The binder covered a surface of loops and adjoining helical residues on its target, a bacterial MIP18 family-like domain-containing protein. All structures and mutational effects described here were computed, and none was measured experimentally.

Target sequence: MDFQDVPFYKDIEDPALSPLERAVIEALKSVYDPEIPVDIYELGLIYHIDCDTVAKKVIVYMTLTAPGCPVAGVMPDWVKEAIEKVDGVSDCTVEMVWDPPWTMEMMSLRAKIDLNMI

Starting sequence of the 93-residue minibinder: PEEEYERLLERYRARQAALLASGDPRASSLILQINVLLLLNRRPGVPPERVAARKQRVWDAIQAEDQPPPEYVEIFNDALRLLRFYDRYFRNQ

Predicted structure:
């Protein structure tokens, strides 16, 4: 998959969002690195979301701010668990992506402000 | 001392901006790690060993880079000045 338009970032009030997409985004906003006070969605770590409403399956393509991050081994599990609690989702698969590498331009404006990167 | 801290912070932010503008693809991750370190140091109730551990991880990441530009050490040293100044003048309040 070619990730040219990263990150996946939509305003929660975007009228083009399906109810399932909105609920998945809200679940992602509940996931944090323990030491970073900004959720992974606002950090721009989500590159793509594939929602299959018929199969009730979600595939999340995501990255980390650095490949050697201490939480790299567990954060996919946290994402899977959060999304599988969403009504209409029976299964979530998380795919880690390292290309393109994460950069600060992927952070939302709010995240950049909160982390003193502007 | 609040005025001097703001001057140190202003200098750090100028160095941050310059490094991010340099086009170095590794700069974003380094700057985030340092900024999280600075925020962690100011968070109430954080044990000193957690701050020390993150400081060491940032330094180790700089040292692991192939031929790190001198700007990495310079910005890290500016961050260390902010940490020491904060600890000396603000932590016991």
């Amino acid at each position: 998959m070619d990730f040219q338009d990263v990150p996946f970032y939509k305003d929660i009030e975007d009228p083009a969002l399906s109810p399932l997409e909105r609920a998945v985004i809200e679940a992602l906003k509940s996931v944090y690195d323990p030491e970073i006070p900004v959720d992974i969605y606002e950090l721009g770590l989500i590159y793509h979301i594939d929602c299959d409403t018929v199969a009730k399956k979600v595939i999340v393509y995501m990255t980390l701010t650095a490949p050697g991050c201490p939480v790299a081994g567990v954060m996919p599990d946290w994402v899977k668990e959060a999304i599988e609690k969403v009504d209409g989702v029976s299964d979530c698969t998380v795919e880690m992506v390292w290309d393109p590498p994460w950069t600060m331009e992927m952070m939302s404006l709010r995240a950049k402000i909160d982390l003193n990167m502007i | 001392p609040e005025e001097e801290y703001e001057r140190l912070l202003e200098r750090y932010r100028a160095r941050q901006a310059a490094l991010l503008a340099s086009g170095d693809p590794r700069a974003s991750s380094l700057i985030l790690q340092i900024n999280v370190l600075l925020l962690l140091n100011r968070r109430p109730g954080v044990p000193p060993e957690r701050v020390a551990a993150r400081k060491q991880r940032v330094w180790d990441a700089i040292q692991a880079e192939d031929q790190p530009p001198p700007e990495y050490v310079e910005i890290f040293n500016d961050a260390l000045r902010l940490l020491r100044f904060y600890d000396r003048y603000f932590r016991n309040q």

In the starting model, helix 1 of the binder lay against target M104 and N116. Helix 2 crossed a largely nonpolar patch that included target I36, T65, W102, L115 and M117, while helix 3 faced the acidic target residue E35. Each candidate was made from, and compared with, the best design up to that point, called the parent. All mutations were in the binder.

R50→K, in helix 3, was predicted to be very harmful. In the parent, R50 formed a salt bridge with target E35, whereas the lysine candidate could not be placed on the target with confidence. Lysine retained the positive charge, which suggested that the longer reach of arginine, or the hydrogen-bonding geometry of its guanidinium group, mattered here. The starting design remained the parent.

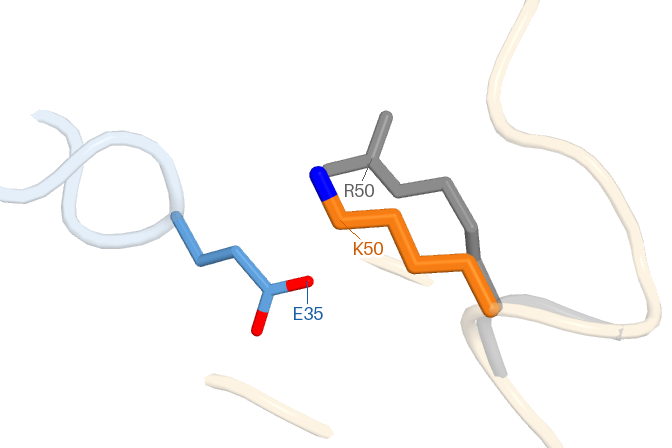
R50→K laid onto the parent's pose beside target E35, with the old side chain in gray, the new one in orange and the target in blue. These views use one predicted model apiece and draw its polar contacts as dashes; the discussion ignores those that don't recur across predictions.

The pair L39→V/R43→K was predicted to be harmful. Valine in helix 2 still rested against target L115, as leucine had, and neither side chain at loop position 43 held a steady contact. Elsewhere, binder Q16 lost its hydrogen bond to the backbone of target N116, L32 left target L115, and I31 shifted from target M117 to M104. New contacts with target P37 and the E35 backbone apparently did not compensate, though neither mutation could be blamed individually.

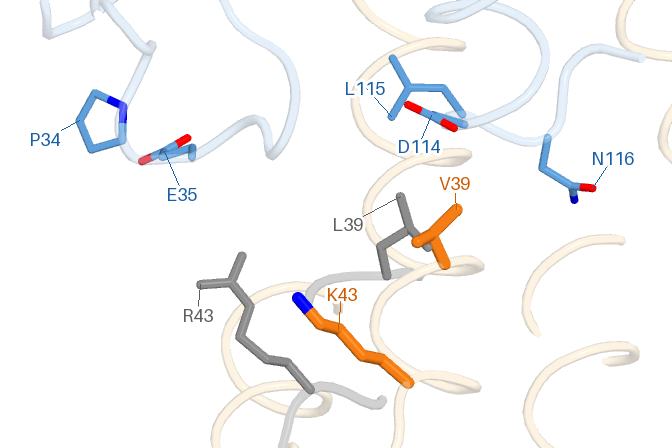
L39→V/R43→K with target P34, E35, D114, L115 and N116.

For R43→H alone, the predicted effect was strongly harmful. The arginine had no stable partner on the target, yet the histidine candidate had no reliable binding arrangement. The parent's contacts did not explain this sensitivity.

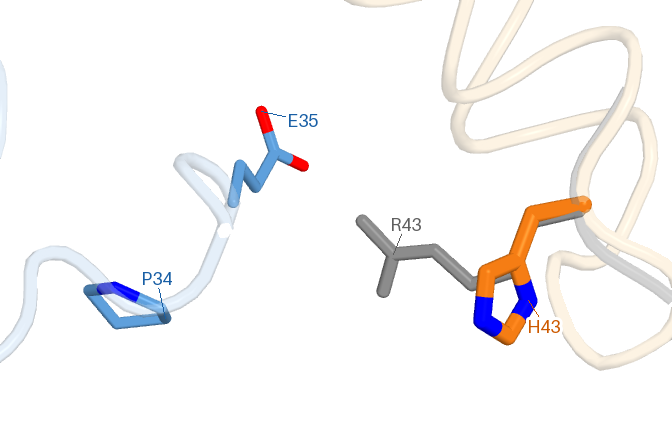
R43→H superimposed on the parent's pose near target P34 and E35.

R57→L, in helix 3, was predicted to be helpful. The arginine had formed a salt bridge with target E35, and the leucine made no lasting contact, so the gain did not come from a new interaction across the interface. Binder R50 and R54 already engaged the same carboxylate, and removing R57 may have relieved a crowding of positive charge while keeping a residue well suited to a helix. This candidate became the parent.

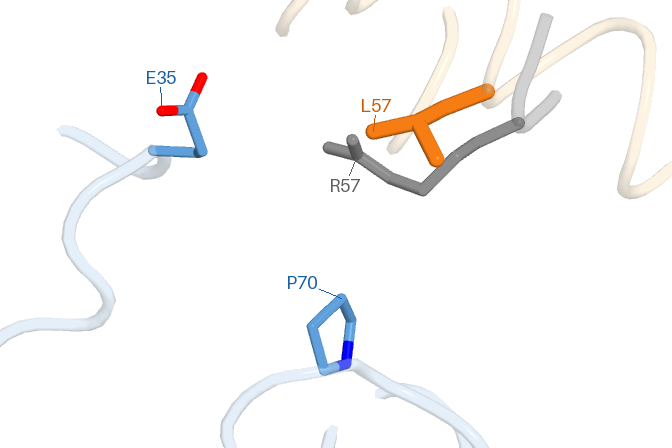
R57→L with target E35 and P70.

In helix 2, R42→T was predicted to be harmful. Neither residue touched the target consistently, leaving no explanation at the interface. One possibility was that threonine, whose side chain branches next to the backbone, supported the helix less well.

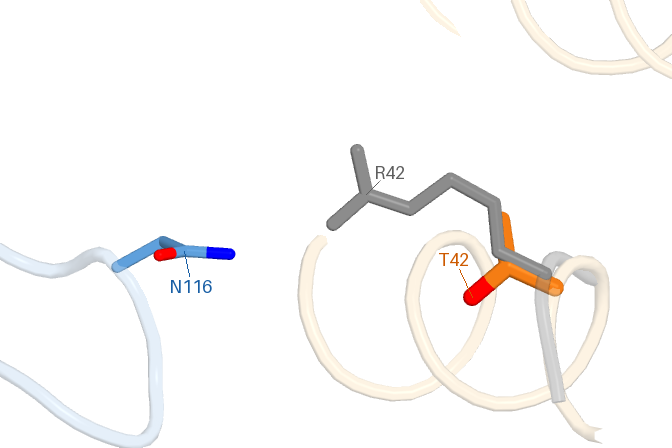
R42→T with target N116.

S29→T/L39→Y was predicted to be highly harmful. Threonine preserved the serine's hydrogen bond to the backbone of target T65, and tyrosine kept the leucine's contact with target L115 while also reaching P37. Other binder residues picked up target M107, M117 and I118, but Q16 lost its bond to target N116, and I31 and L32 parted from target M117 and L115, respectively. The bulkier pair may have shifted the helices, exchanging useful contacts for poorer ones.

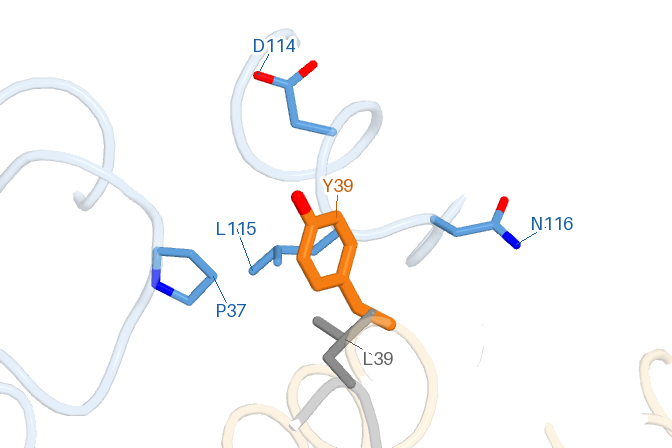
L39→Y with target P37, D114, L115 and N116.

The helix 3 mutation R54→M was predicted to be very harmful. Arginine had both lain against target E35 and formed a salt bridge with it, whereas the uncharged methionine only grazed it. Binder L32 and L39 also lost their packing against target L115, although V36 gained target P37. Unlike the salt bridge from position 57, this one appeared to help hold the neighboring helix in place on the target.

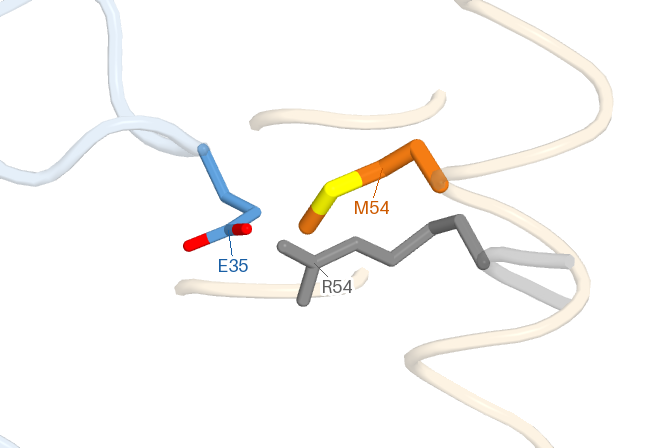
R54→M beside target E35.

A strongly harmful effect was predicted for L32→S. From helix 2, the leucine had nestled among target T65, W102, L115 and M117, and with serine the complex could no longer be modelled confidently. A small hydroxyl side chain would be expected to leave this mostly hydrophobic site unfilled.

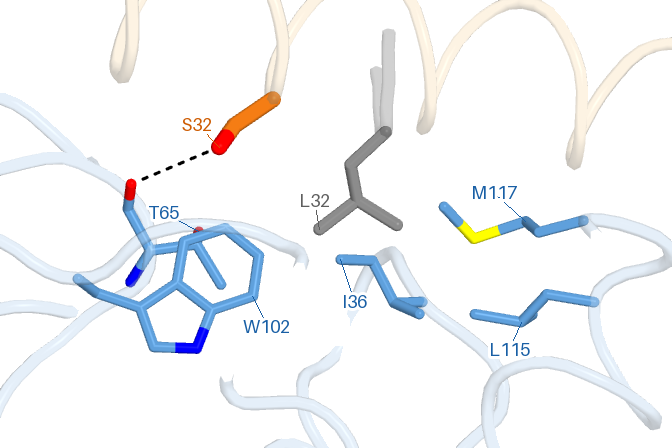
L32→S among target I36, T65, W102, L115 and M117.

The candidate carrying S28→E/L40→F was predicted to be severely harmed. In the parent, S28 fitted against target W102, T103 and M104 and hydrogen-bonded to the M104 backbone, while L40, farther along helix 2, had no steady contact. The candidate's position on the target was uncertain. A long, charged glutamate plausibly did not fit where serine had, but a contribution from the phenylalanine could not be excluded.

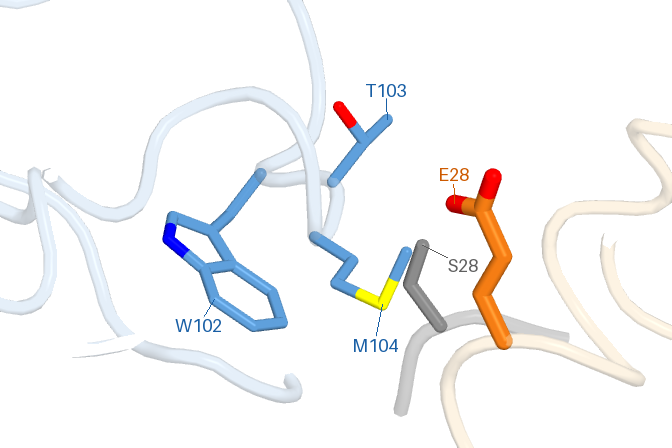
S28→E with target W102, T103 and M104.

In helix 1, R13→E/Q16→A was predicted to be harmful. Both original residues had hydrogen-bonded to the backbone of target N116, against which R13 also packed, and neither replacement kept a contact. The side chains of glutamate and alanine lack the hydrogen-bond donors of arginine and glutamine, which probably loosened this edge of the interface.

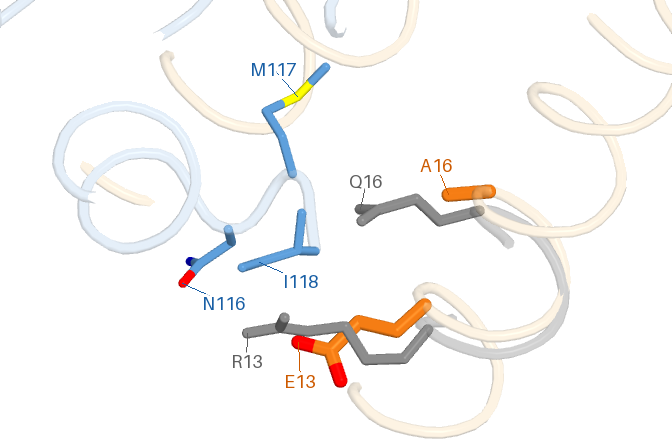
R13→E/Q16→A with target N116, M117 and I118.

Q16→L was predicted to be very harmful. Leucine could not reproduce the glutamine's hydrogen bond to the target N116 backbone and found no substitute contact, and binder L32 lost touch with target L115. The preceding candidate had given up the same bond at less cost, so the bulk of leucine or the disturbance at L32 may have added to the damage.

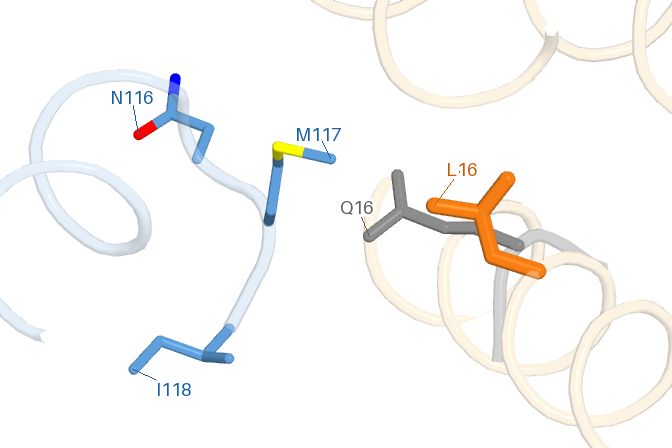
Q16→L near target N116, M117 and I118.

Together, Q16→K/L32→F were predicted to be highly harmful. The mutations altered both the hydrogen-bond partner of target N116 and the residue seated among target T65, W102, L115 and M117, and no dependable model of the complex resulted. The effects of the added charge and the larger ring could not be separated.

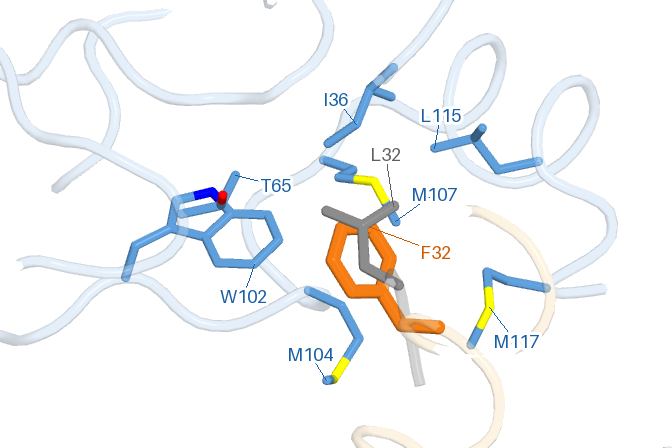
L32→F with surrounding target residues, including T65, W102, L115 and M117.

The prediction for L32→Q/V36→H was likewise very harmful. L32 had occupied the hydrophobic site around target W102, while V36, a helical turn away, had only brushed target E35 and I36. With both replaced, the binder had no well-defined placement. The result agreed with L32→S in suggesting that the site disfavored polar side chains, although the histidine may also have contributed.

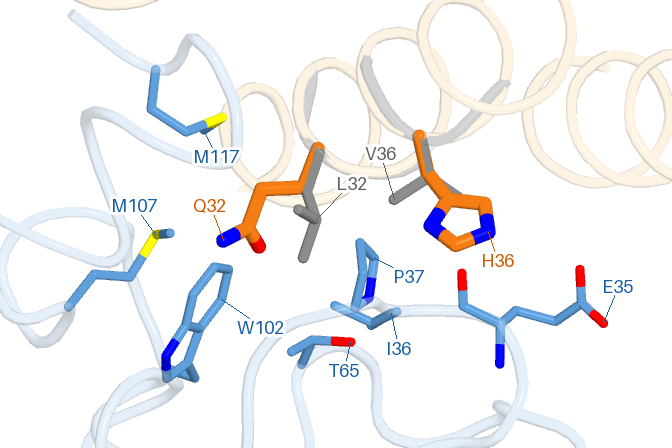
L32→Q/V36→H laid onto the parent's pose, with target E35, I36, P37, T65, W102, M107 and M117.

On its own, R13→E was predicted to be harmful. The arginine's packing and backbone hydrogen bond with target N116 disappeared, and glutamate supplied nothing in their place. This mutation thus carried a cost even with Q16 intact, probably because a carboxylate is a poor partner for a backbone carbonyl.

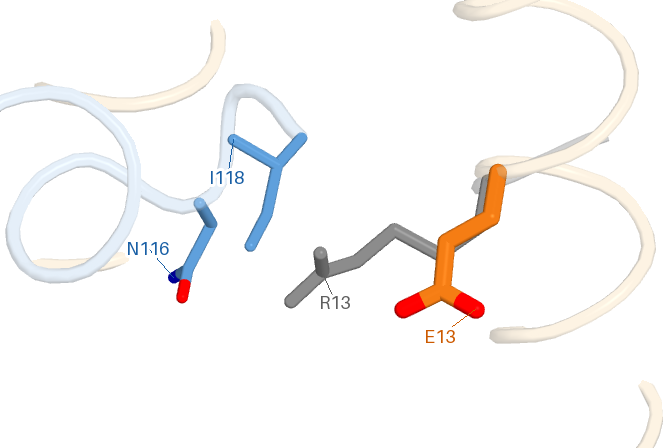
R13→E with target N116 and I118.

L20→M/L32→F was predicted to be strongly harmful. Position 20, in helix 1, exchanged target M104 for M117. Phenylalanine kept the leucine's contacts with target W102, L115 and M117, gave up T65, and added M104 and M107. Meanwhile, binder S28 lost its packing against target W102 and T103 and its hydrogen bond to the M104 backbone. The new side chains may have levered that part of helix 2 away from the surface.

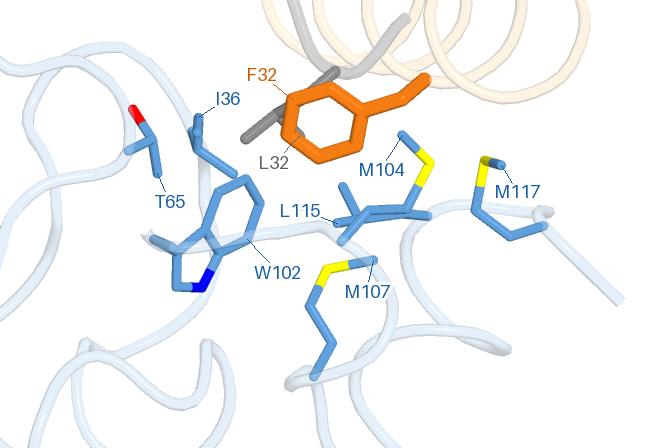
L32→F with nearby target residues, including W102, M104, M107, L115 and M117.

A harmful effect was predicted for L20→V. Valine packed against target M104 just as leucine had, so the contacts offered no clear cause. The shorter, β-branched side chain might have fitted less closely or been less favorable in helix 1.

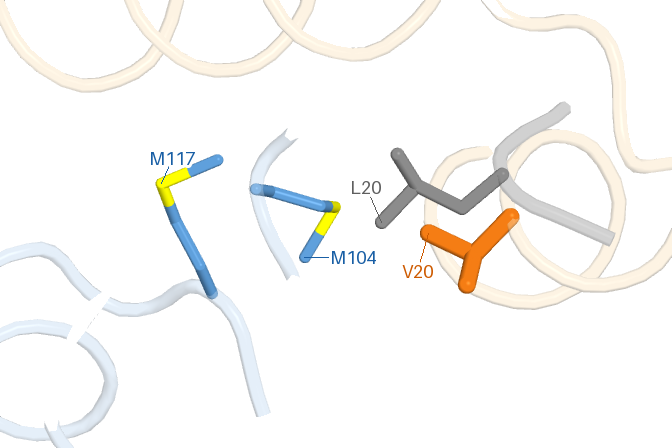
L20→V with target M104 and M117.

S28→G/L32→F was predicted to be helpful. Glycine gave up the serine's packing and hydrogen bond and only skimmed target M104 and M117. Phenylalanine, however, retained target T65, W102, L115 and M117 and extended to I36, L43 and M107. Binder L20 lost target M104 and S29 lost its bond to the T65 backbone, while farther along the binder L40 came against target E35 and R43 hydrogen-bonded to the backbone of target P34.

Both earlier F32 candidates had kept S28 and fared badly, suggesting that removal of the side chain one turn away let the ring settle deeper. This remained an inference, because those candidates carried other mutations and neither S28→G nor L32→F was examined alone. The pair joined R57→L in the new parent.

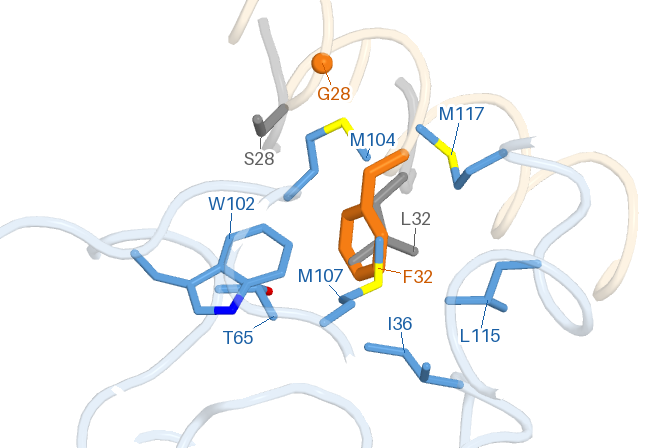
S28→G/L32→F with target I36, T65, W102, M104, M107, L115 and M117.

Next to the phenylalanine, I31→T was predicted to be very harmful. Isoleucine had packed against target M117, and the threonine candidate could not be positioned reliably. A smaller, more polar side chain probably covered the methionine poorly, at a spot where binder F32 also made contact.

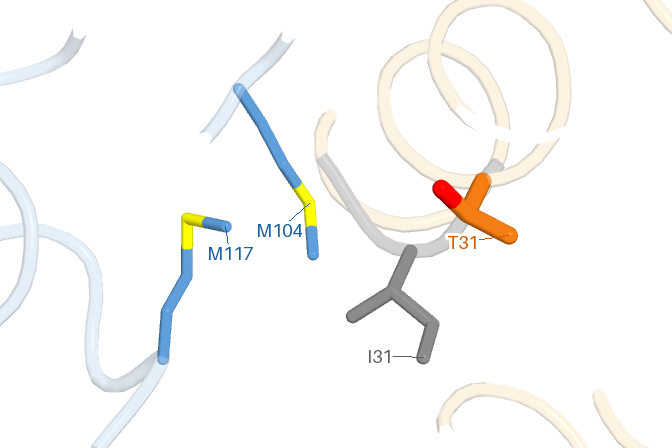
I31→T with target M104 and M117.

V36→I/R50→E was predicted to be severely harmful. In the parent, V36 had rested against target I36, and R50 had packed against and formed a salt bridge with target E35. No trustworthy arrangement emerged for the candidate. Repulsion between glutamates was a likely cause, in keeping with the sensitivity seen for R50→K, but crowding by the larger isoleucine was also possible. The parent was retained.

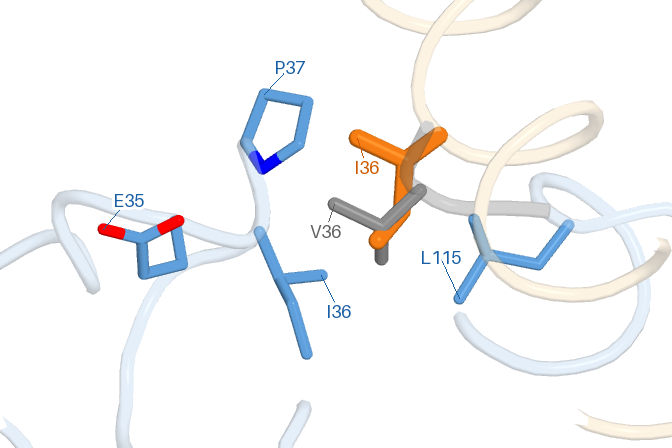
V36→I with target E35, I36, P37 and L115.

The best design overall carried S28→G/L32→F/R57→L. It was predicted to be far better than the starting design, and its interface was modelled with confidence.

Final sequence: PEEEYERLLERYRARQAALLASGDPRAGSLIFQINVLLLLNRRPGVPPERVAARKQLVWDAIQAEDQPPPEYVEIFNDALRLLRFYDRYFRNQ

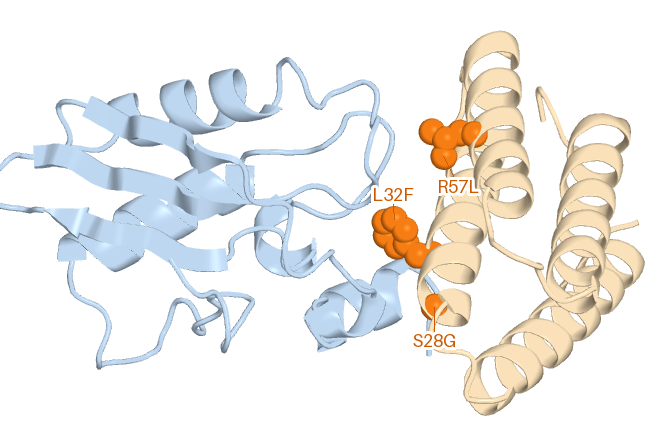
The whole final complex, with the target in pale blue, the binder in pale orange and the side chains that differ from the start as orange spheres.

Taken together, the predictions favored a large hydrophobic side chain at binder position 32, seated among target I36, L43, T65, W102, M107, L115 and M117. Phenylalanine served best, but only when accompanied by glycine at position 28. Around it, the favored design kept the nonpolar I31, V36 and L39 against target M117, I36 and L115, respectively. It also kept polar side chains able to bond to the target backbone, with Q16 reaching N116, N35 reaching L115 and N116, and R43 reaching P34, while binder R13 lay against target N116. At target E35, the predictions preferred arginine at binder positions 50 and 54, with leucine rather than a further arginine at 57.

The predictions argued against polar replacements at binder positions 31 and 32, against glutamate at 13 or leucine at 16, and against replacing R50 or R54, even with lysine in the case of R50. They also favored keeping L20 and R42, although neither touched the target steadily in the final model. Added bulk was disfavored when it came at the expense of the Q16 hydrogen bond and the packing of helix 2 against target L115 and M117.